An antibody Fv against a YokE-like PH domain

The starting design was an antibody Fv of 227 residues, modelled against the strands and loops of a YokE-like PH domain-containing protein from Paenisporosarcina. Every structure and binding outcome we will go through was predicted by computer, and none was measured.

The target sequence was: MNKEQHAMIVYTEVERKIDFYYKLQKIATHHELTITSENVTTARTKFTLNQVLDVSYRPFSSEAGILYLHTNQGVFPFNIHSNPQTFIDTFRSFK

The starting design was: VH: EVQLQQSGPELVKPGASVKMSCKASGYTFTKSAINWVKQSHGKSLEWIGRIDAEDDVIFYNQKFKGKATLTVDKSSRTAHMELRSLTSADSALYFCVRWDLESPILFEYWGQGTTVTVSS VL: DILLTQSPAILSVSPGERVSFSCRASQSIYIYLHWYQQRTNGSPRLVIKYASELESGIPSRFSGSGSGTDFTLSINSVESEDIADYYCQQINNLPRTFGGGTKLEIK

This is the structural model for those sequences.
């Protein structure tokens, strides 16, 4: 039986780049934050569940906020535009 | 060039199972996932699920859990979908779709589709 | 599951006319909506990603707009090659879901 993914949230990163003409460009990129019984996976890092100590969320509107992964490598913020409750509940169910 | 080559059409009887393939070729990133999409009657599109090619992690659409089984064979770069307990409702065109999650651009490559016809 | 409602079911226009396709989501999906074109006997082809970003290789007469629940695909001067079915897809939540499609016909 293959591992089944248990939850996913799409998150946005905004990168600021200086172009050829020395003008500031803002580039939005979009990624998935996923959780299985073994891992929490971001675009940049695959954490084991033991490496993730907590997941918290700070809303700043009814439709947007910042989800935080509290890990043994630091705290990582994720800009999200969906309700994270299923993701948080899923994380807690594995701890 | 990235290509997804799907297996040929299937004519099957109700109650049987069918297993179709999707062979990937070209330059491949390890973070790629293979998705499967059902198209009924040439119009209605439904996402079946996806499987990560590297670690076999799967998401199923709840509607297709128990109906579809997704697997990959890493050595042949081939994804498979098996449909079980076939009924006439399973007659459709089935696409495999590869997407790369690499920022900033999402690439999607679609196979040509596999037609499944369930008849008695 | 997030329901995507596309309207109308059929758009019938003359060559060179502007046409707009509507997609409405049952809840906010921010900008996480893609538009696809499917010609007869073809596979779906990505046209617009993330509500408004034109996919590479797609003619500039195609554009997308909207966020939240209301989204629009537009073709500012329809050409005969644009005859196809058009679908929206949301990627904000799993399962990914599609609209029912809008058929574009040329008079």
């Amino acid at each position: 039986m293959n591992k089944e993914q248990h939850a996913m949230i799409v998150y946005t990163e905004v990168e600021r780049k200086i172009d050829f003409y020395y003008k500031l460009q803002k580039i939005a990129t979009h990624h998935e934050l996923t959780i299985t019984s073994e891992n929490v996976t971001t675009a940049r890092t695959k954490f084991t569940l033991n490496q993730v100590l907590d997941v918290s969320y700070r809303p700043f509107s009814s439709e947007a906020g910042i989800l935080y992964l509290h890990t043994n490598q630091g705290v990582f913020p994720f800009n999200i535009h969906s309700n994270p409750q299923t993701f948080i509940d899923t994380f807690r169910s594995f701890k | 060039e990235v290509q997804l080559q799907q297996s040929g059409p299937e004519l099957v009887k109700p109650g049987a199972s069918v297993k179709m393939s999707c062979k990937a070729s070209g330059y491949t990133f390890t973070k790629s996932a293979i998705n499967w999409v059902k198209q009924s009657h040439g119009k209605s599109l439904e996402w079946i699920g996806r499987i990560d090619a590297e670690d076999d992690v799967i998401f199923y659409n709840q509607k297709f859990k128990g109906k579809a089984t997704l697997t990959v064979d890493k050595s042949s770069r081939t994804a498979h979908m098996e449909l079980r307990s076939l009924t006439s409702a399973d007659s459709a065109l089935y696409f495999c779709v590869r997407w790369d999650l690499e920022s900033p651009i999402l690439f999607e490559y679609w196979g040509q589709g596999t037609t499944v016809t369930v008849s008695s | 599951d997030i329901l995507l409602t596309q309207s109308p079911a059929i758009l019938s226009v003359s060559p060179g006319e502007r046409v707009s396709f509507s997609c409405r989501a049952s809840q906010s999906i921010y900008i996480y909506l893609h538009w696809y074109q499917q010609r007869t006997n073809g596979s779906p082809r990505l046209v617009i990603k993330y509500a408004s970003e034109l996919e590479s290789g797609i003619p500039s007469r195609f554009s997308g707009s909207g966020s939240g629940t209301d989204f629009t695909l537009s073709i500012n001067s329809v050409e005969s090659e644009d005859i196809a079915d058009y679908y929206c897809q949301q990627i904000n939540n799993l399962p990914r879901t599609f609209g029912g499609g809008t058929k574009l016909e040329i008079k």

Numbering runs sequentially along each chain and follows no antibody scheme. In the heavy-chain CDR-H2 loop, Arg50 and Asp55 formed salt bridges with target Glu32 and Lys46. Heavy-chain Val57 lay against target Gln5 and Thr36, and heavy-chain Phe59 against target Gln5, His6 and Met8. Heavy-chain Ile58 made backbone hydrogen bonds with target Lys3 and Gln5, while heavy-chain Lys65 paired with target Glu4.

Light-chain Ser28 met target Glu63, light-chain Tyr30 met target His81, and light-chain Leu94 met target Met8. Light-chain Ile31, Tyr32 and Tyr50 gathered around target His30, with Tyr32 also reaching target Val10 and Thr12. Each step put one mutation into the best design so far, which we will call the parent sequence.

1. We begin with light-chain N93S, in CDR-L3, which was predicted to stabilize binding. The asparagine had no consistent target contact, and the serine only grazed target Met8, while heavy-chain Val57 lost its contact with target Thr36. These contacts did not explain the gain. Ser93 was carried forward into the parent sequence.

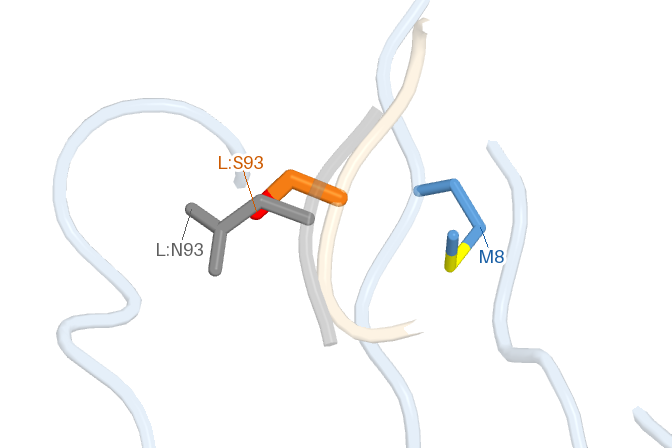
Light-chain N93S is shown near target Met8, with the old side chain gray, the new one orange and the target residue blue. Dashes in these pictures mark polar contacts in a single prediction; the text counts only contacts that most of the models share.

2. The modelled complex suggested that light-chain Y32V, in CDR-L1, greatly loosened binding. The tyrosine had rested against target Val10 and His30 and hydrogen-bonded to target Thr12. Valine kept none of this, and the binder shifted its pose. A short side chain without a hydroxyl probably could not span that patch.

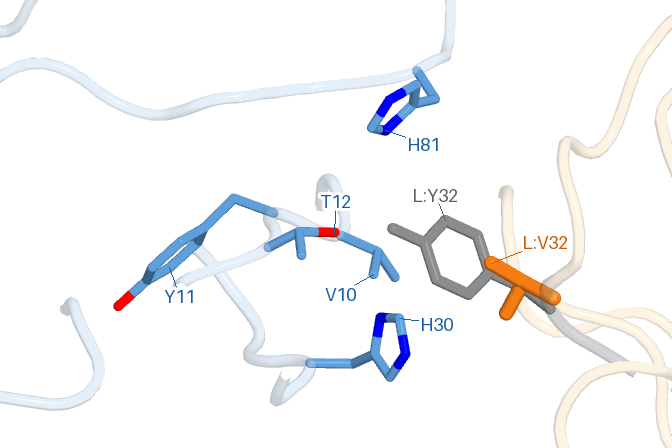
Light-chain Y32V is shown with target Val10, Tyr11, Thr12, His30 and His81.

3. Applied to the parent sequence, heavy-chain F59K was predicted to be highly detrimental to binding. In the parent, this CDR-H2 ring lay against target His6 and Thr34. With lysine, the binder could not be placed reliably, so a flexible, charged side chain was presumably a poor substitute for a flat, nonpolar one.

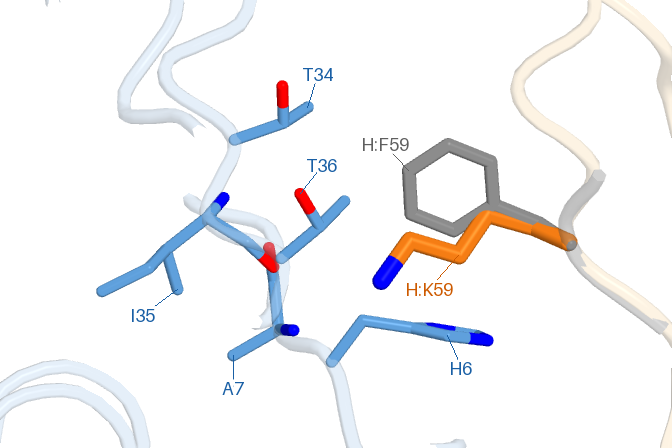
Heavy-chain F59K is laid onto the parent's pose, near target His6, Thr34 and Thr36.

4. When light-chain Y30L was introduced, predicted binding declined sharply. The CDR-L1 tyrosine had leaned on target His81, and the leucine variant gave no trustworthy arrangement of the complex. Hydrophobic bulk alone apparently could not replace the tyrosine ring and its hydroxyl.

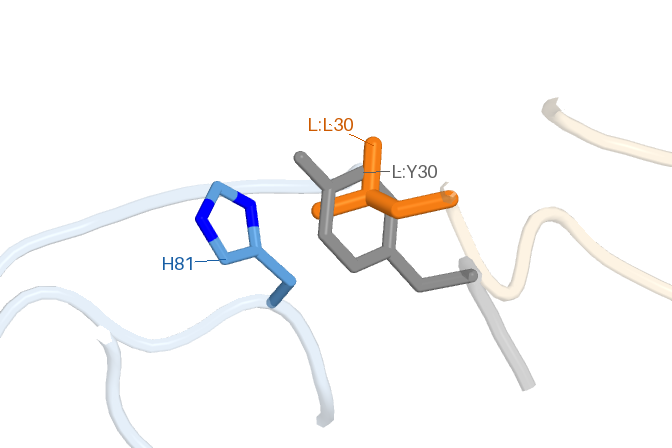
Light-chain Y30L is shown beside target His81.

5. For light-chain I31L, computed affinity fell far below that of the parent sequence. This CDR-L1 isoleucine had only brushed target His30, and leucine made no lasting contact. So small a contact hardly explained so large a drop, although moving the side chain's branch point may have disturbed the loop between its two tyrosines.

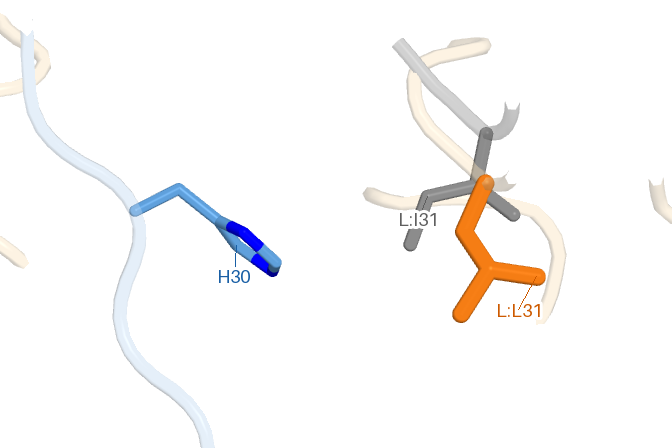
Light-chain I31L is shown beside target His30.

6. With light-chain S93L, predicted engagement of the target waned. Leucine exchanged the serine's faint touch on target Met8 for packing against target Ser82. Elsewhere, heavy-chain Ile105 reached target Glu32, light-chain Ser28 met target Glu63, and light-chain Tyr32 hydrogen-bonded to target His30. The added contacts left the decline unexplained, and serine stayed.

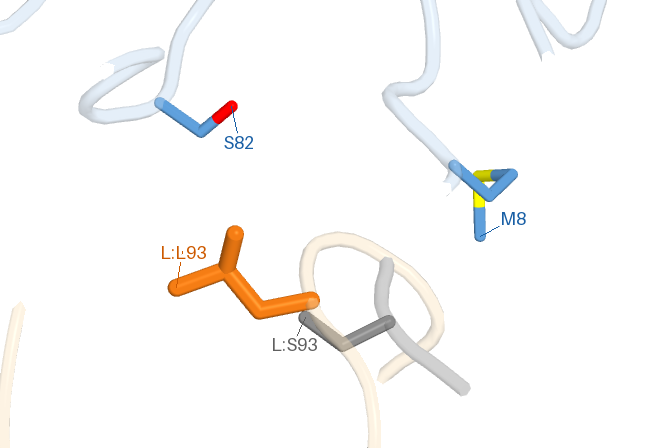
Light-chain S93L is shown with target Met8 and Ser82.

7. Light-chain Y32S was computed to be strongly destabilizing for binding. Serine merely skimmed target Val10, losing the tyrosine's contact with target His30 and its hydrogen bond to target Thr12. A hydroxyl seemed of little use without the ring that held it out toward the target.

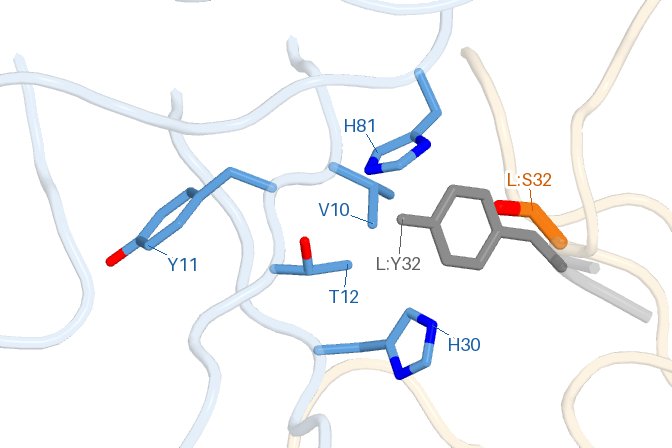
Light-chain Y32S is shown with target Val10, Tyr11, Thr12, His30 and His81.

8. The model indicated that light-chain Y32R loosened binding, though less than valine or serine had. Arginine preserved the contacts with target Val10, Thr12 and His30 and added a hydrogen bond to that histidine. Heavy-chain Val57 and Phe59 also gained packing. Arginine's length probably recovered part of the tyrosine's role, at some cost from its charge or flexibility.

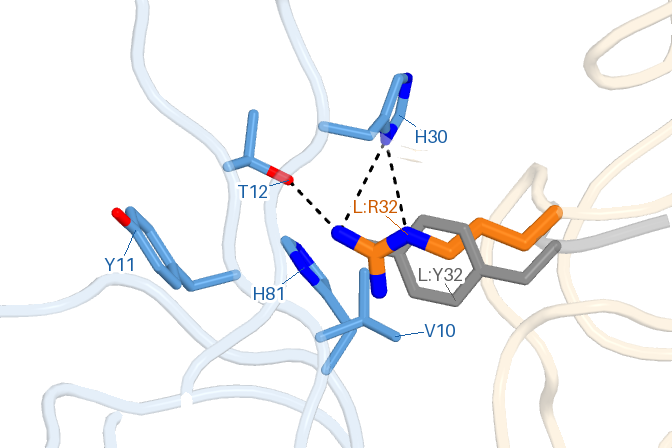
Light-chain Y32R is shown with target Val10, Tyr11, Thr12, His30 and His81.

9. In this binder, heavy-chain F59Y was predicted to be detrimental to binding. The ring still lay against target His6 and Thr34, and it gained a contact with target Thr36 and a hydrogen bond to Thr34. A hydroxyl must shed water to enter an interface, and perhaps the new bond did not repay that cost.

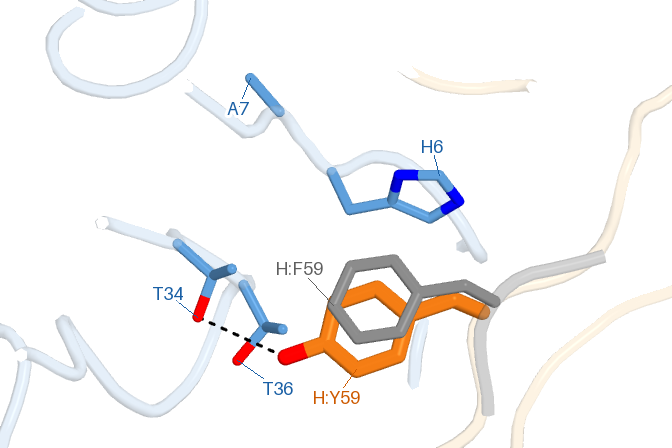
Heavy-chain F59Y is shown with target His6, Ala7, Thr34 and Thr36.

10. Once light-chain Y30Q entered the parent sequence, modelled binding declined steeply. Where tyrosine had rested on target His81, glutamine left the binder's position uncertain. Polar and nonpolar replacements had now fared alike, suggesting that the histidine favored an aromatic partner.

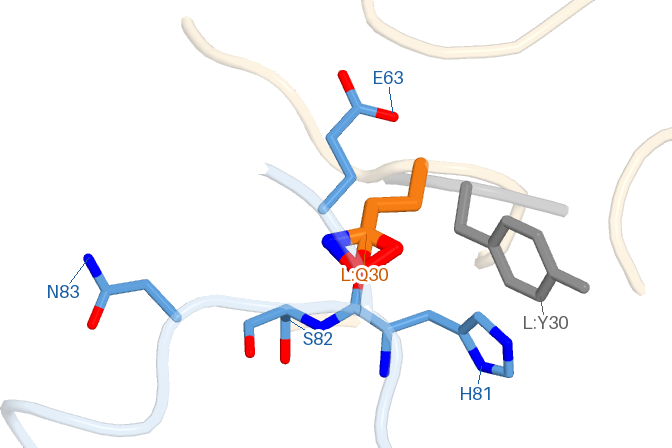
Light-chain Y30Q is shown with target Glu63, His81, Ser82 and Asn83.

11. The expected affinity of heavy-chain E102W, in CDR-H3, was about that of the parent sequence. Glutamate had just grazed target Glu32, and tryptophan made only glancing contacts with target His31, Glu32, Thr42 and Ala43. The position seemed too peripheral for charge or size to matter much, and the mutation was not kept.

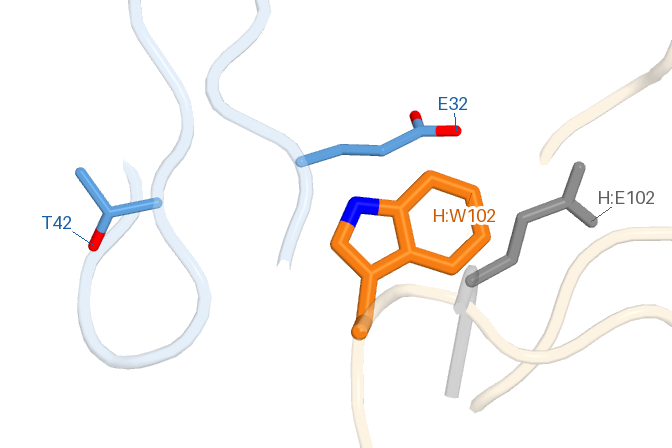
Heavy-chain E102W is shown with target Glu32 and Thr42.

12. Modelled engagement by the light-chain Y32Q variant waned dramatically. No dependable pose emerged to compare with the tyrosine's hold on target Val10, Thr12 and His30. Glutamine can form hydrogen bonds, but it probably lacked the reach and broad surface needed here.

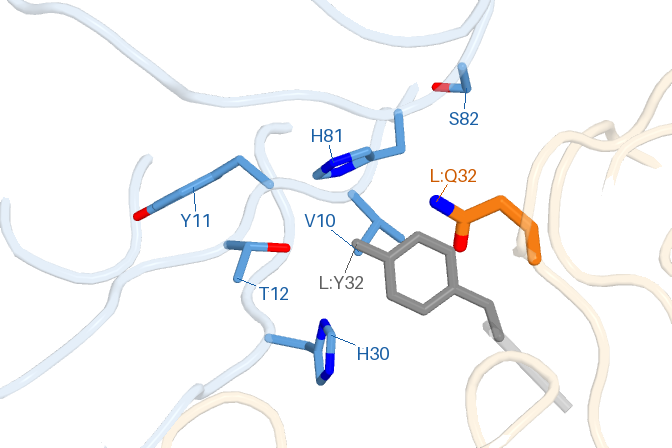
Light-chain Y32Q is shown with target residues including Val10, Thr12 and His30.

13. For heavy-chain R50D, the prediction was a large destabilization of binding. Arginine had formed a salt bridge with target Glu32, and with aspartate the complex could not be modelled with confidence. The likely reason was that an attraction had given way to a short, negative side chain facing another negative charge.

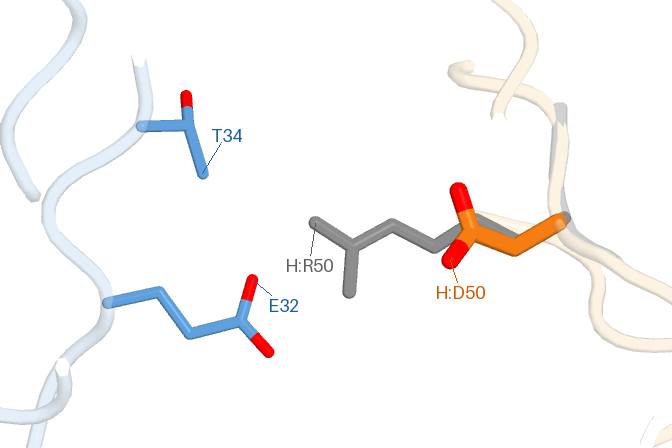
Heavy-chain R50D is laid onto the parent's pose, near target Glu32 and Thr34.

14. The modelled complex suggested that light-chain S93R loosened binding. In place of the serine's light contact with target Met8, arginine hydrogen-bonded to the backbone of target Asn83, and light-chain Ser28 gained a hydrogen bond to target Glu63. Those bonds did not account for the result. Since asparagine, leucine and arginine all trailed serine, small size may have suited this loop.

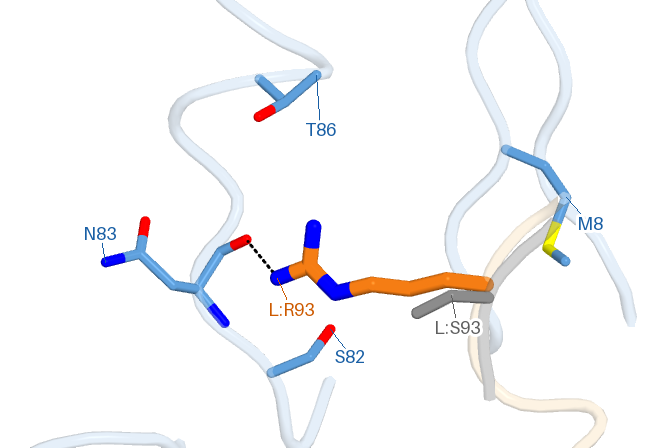
Light-chain S93R is shown with target Met8, Ser82, Asn83 and Thr86.

15. Applied to the parent sequence, heavy-chain I58T was predicted to be roughly neutral for binding. Both residues at this CDR-H2 position only brushed target His6, so the side chain probably contributed little to the interface. Isoleucine remained.

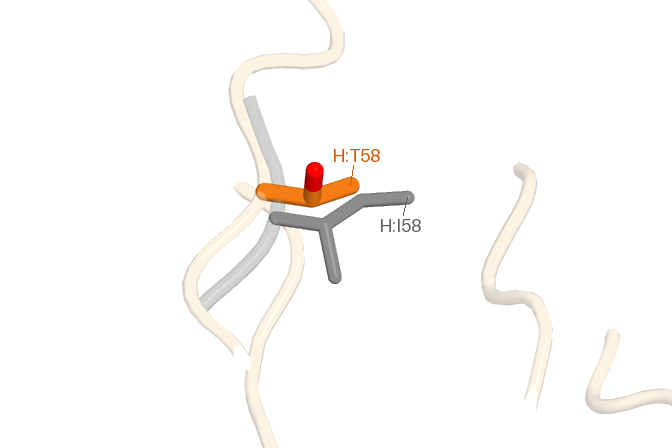
Heavy-chain I58T is shown with no target residue close enough to be drawn.

16. When heavy-chain P104A was introduced into CDR-H3, predicted binding held about steady. A slight contact with target His31 became an equally slight one with target His30. The proline ring appeared dispensable, but alanine offered no clear advantage and was not kept.

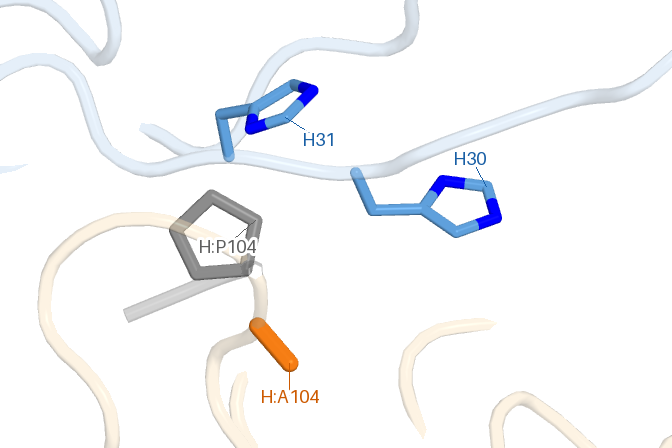
Heavy-chain P104A is shown with target His30 and His31.

17. With heavy-chain P104G, computed affinity improved over the parent sequence. Like alanine, glycine traded a faint contact with target His31 for one with His30. This time, however, heavy-chain Trp99 settled against target Glu32, and heavy-chain Ile105 against target Val10 and His30. Glycine allows backbone shapes that proline and alanine disfavor, which may have let these neighbors approach. The mutation was carried forward.

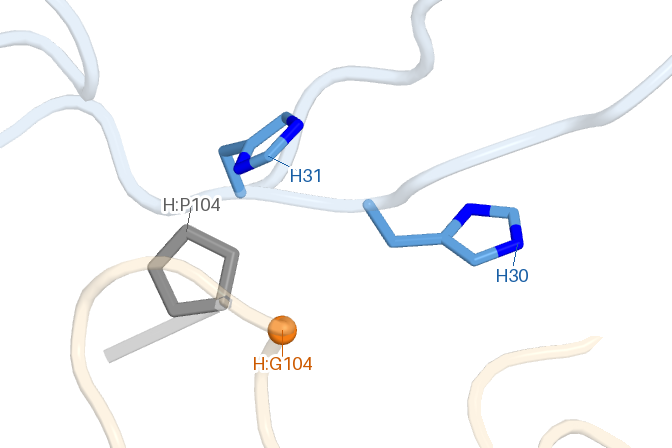
Heavy-chain P104G is shown with target His30 and His31.

The best design overall combined light-chain N93S with heavy-chain P104G. It was predicted to bind far better than the starting design, and its interface was modelled with confidence.

Its sequence was: VH: EVQLQQSGPELVKPGASVKMSCKASGYTFTKSAINWVKQSHGKSLEWIGRIDAEDDVIFYNQKFKGKATLTVDKSSRTAHMELRSLTSADSALYFCVRWDLESGILFEYWGQGTTVTVSS VL: DILLTQSPAILSVSPGERVSFSCRASQSIYIYLHWYQQRTNGSPRLVIKYASELESGIPSRFSGSGSGTDFTLSINSVESEDIADYYCQQINSLPRTFGGGTKLEIK

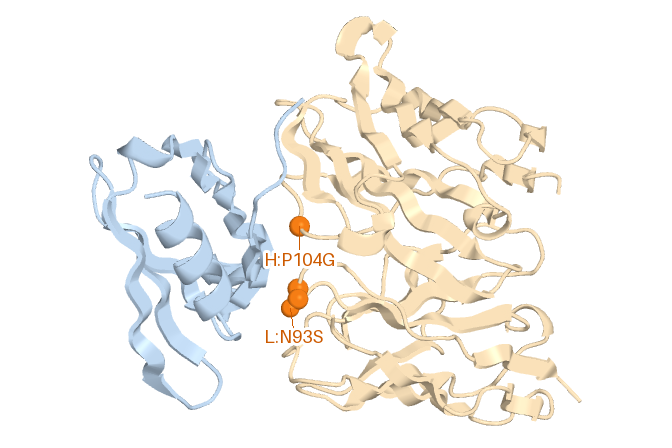
The whole final complex is shown with the target pale blue, the binder pale orange and the side chains that differ from the start as orange spheres.

So what did this target want from a binder? The predictions favored aromatic side chains at three places: light-chain Tyr32 across target Val10, Thr12 and His30, light-chain Tyr30 against target His81, and heavy-chain Phe59, without an added hydroxyl, against target His6 and Thr34. They also favored positive charge at target Glu32, supplied by heavy-chain Arg50 and joined in the final model by light-chain Arg96. Heavy-chain Asp55 and light-chain Tyr50 and Leu94 kept their contacts with target Lys46, His30 and Met8, respectively, though none was tested by mutation.

Around those anchors, the predictions preferred isoleucine at light-chain position 31, a small serine at light-chain position 93, and glycine at heavy-chain position 104, with its neighbors Trp99 and Ile105 lying against the target. They argued against replacing the three aromatic residues, putting an acid opposite target Glu32, or enlarging light-chain Ser93, even when the larger side chain made new contacts.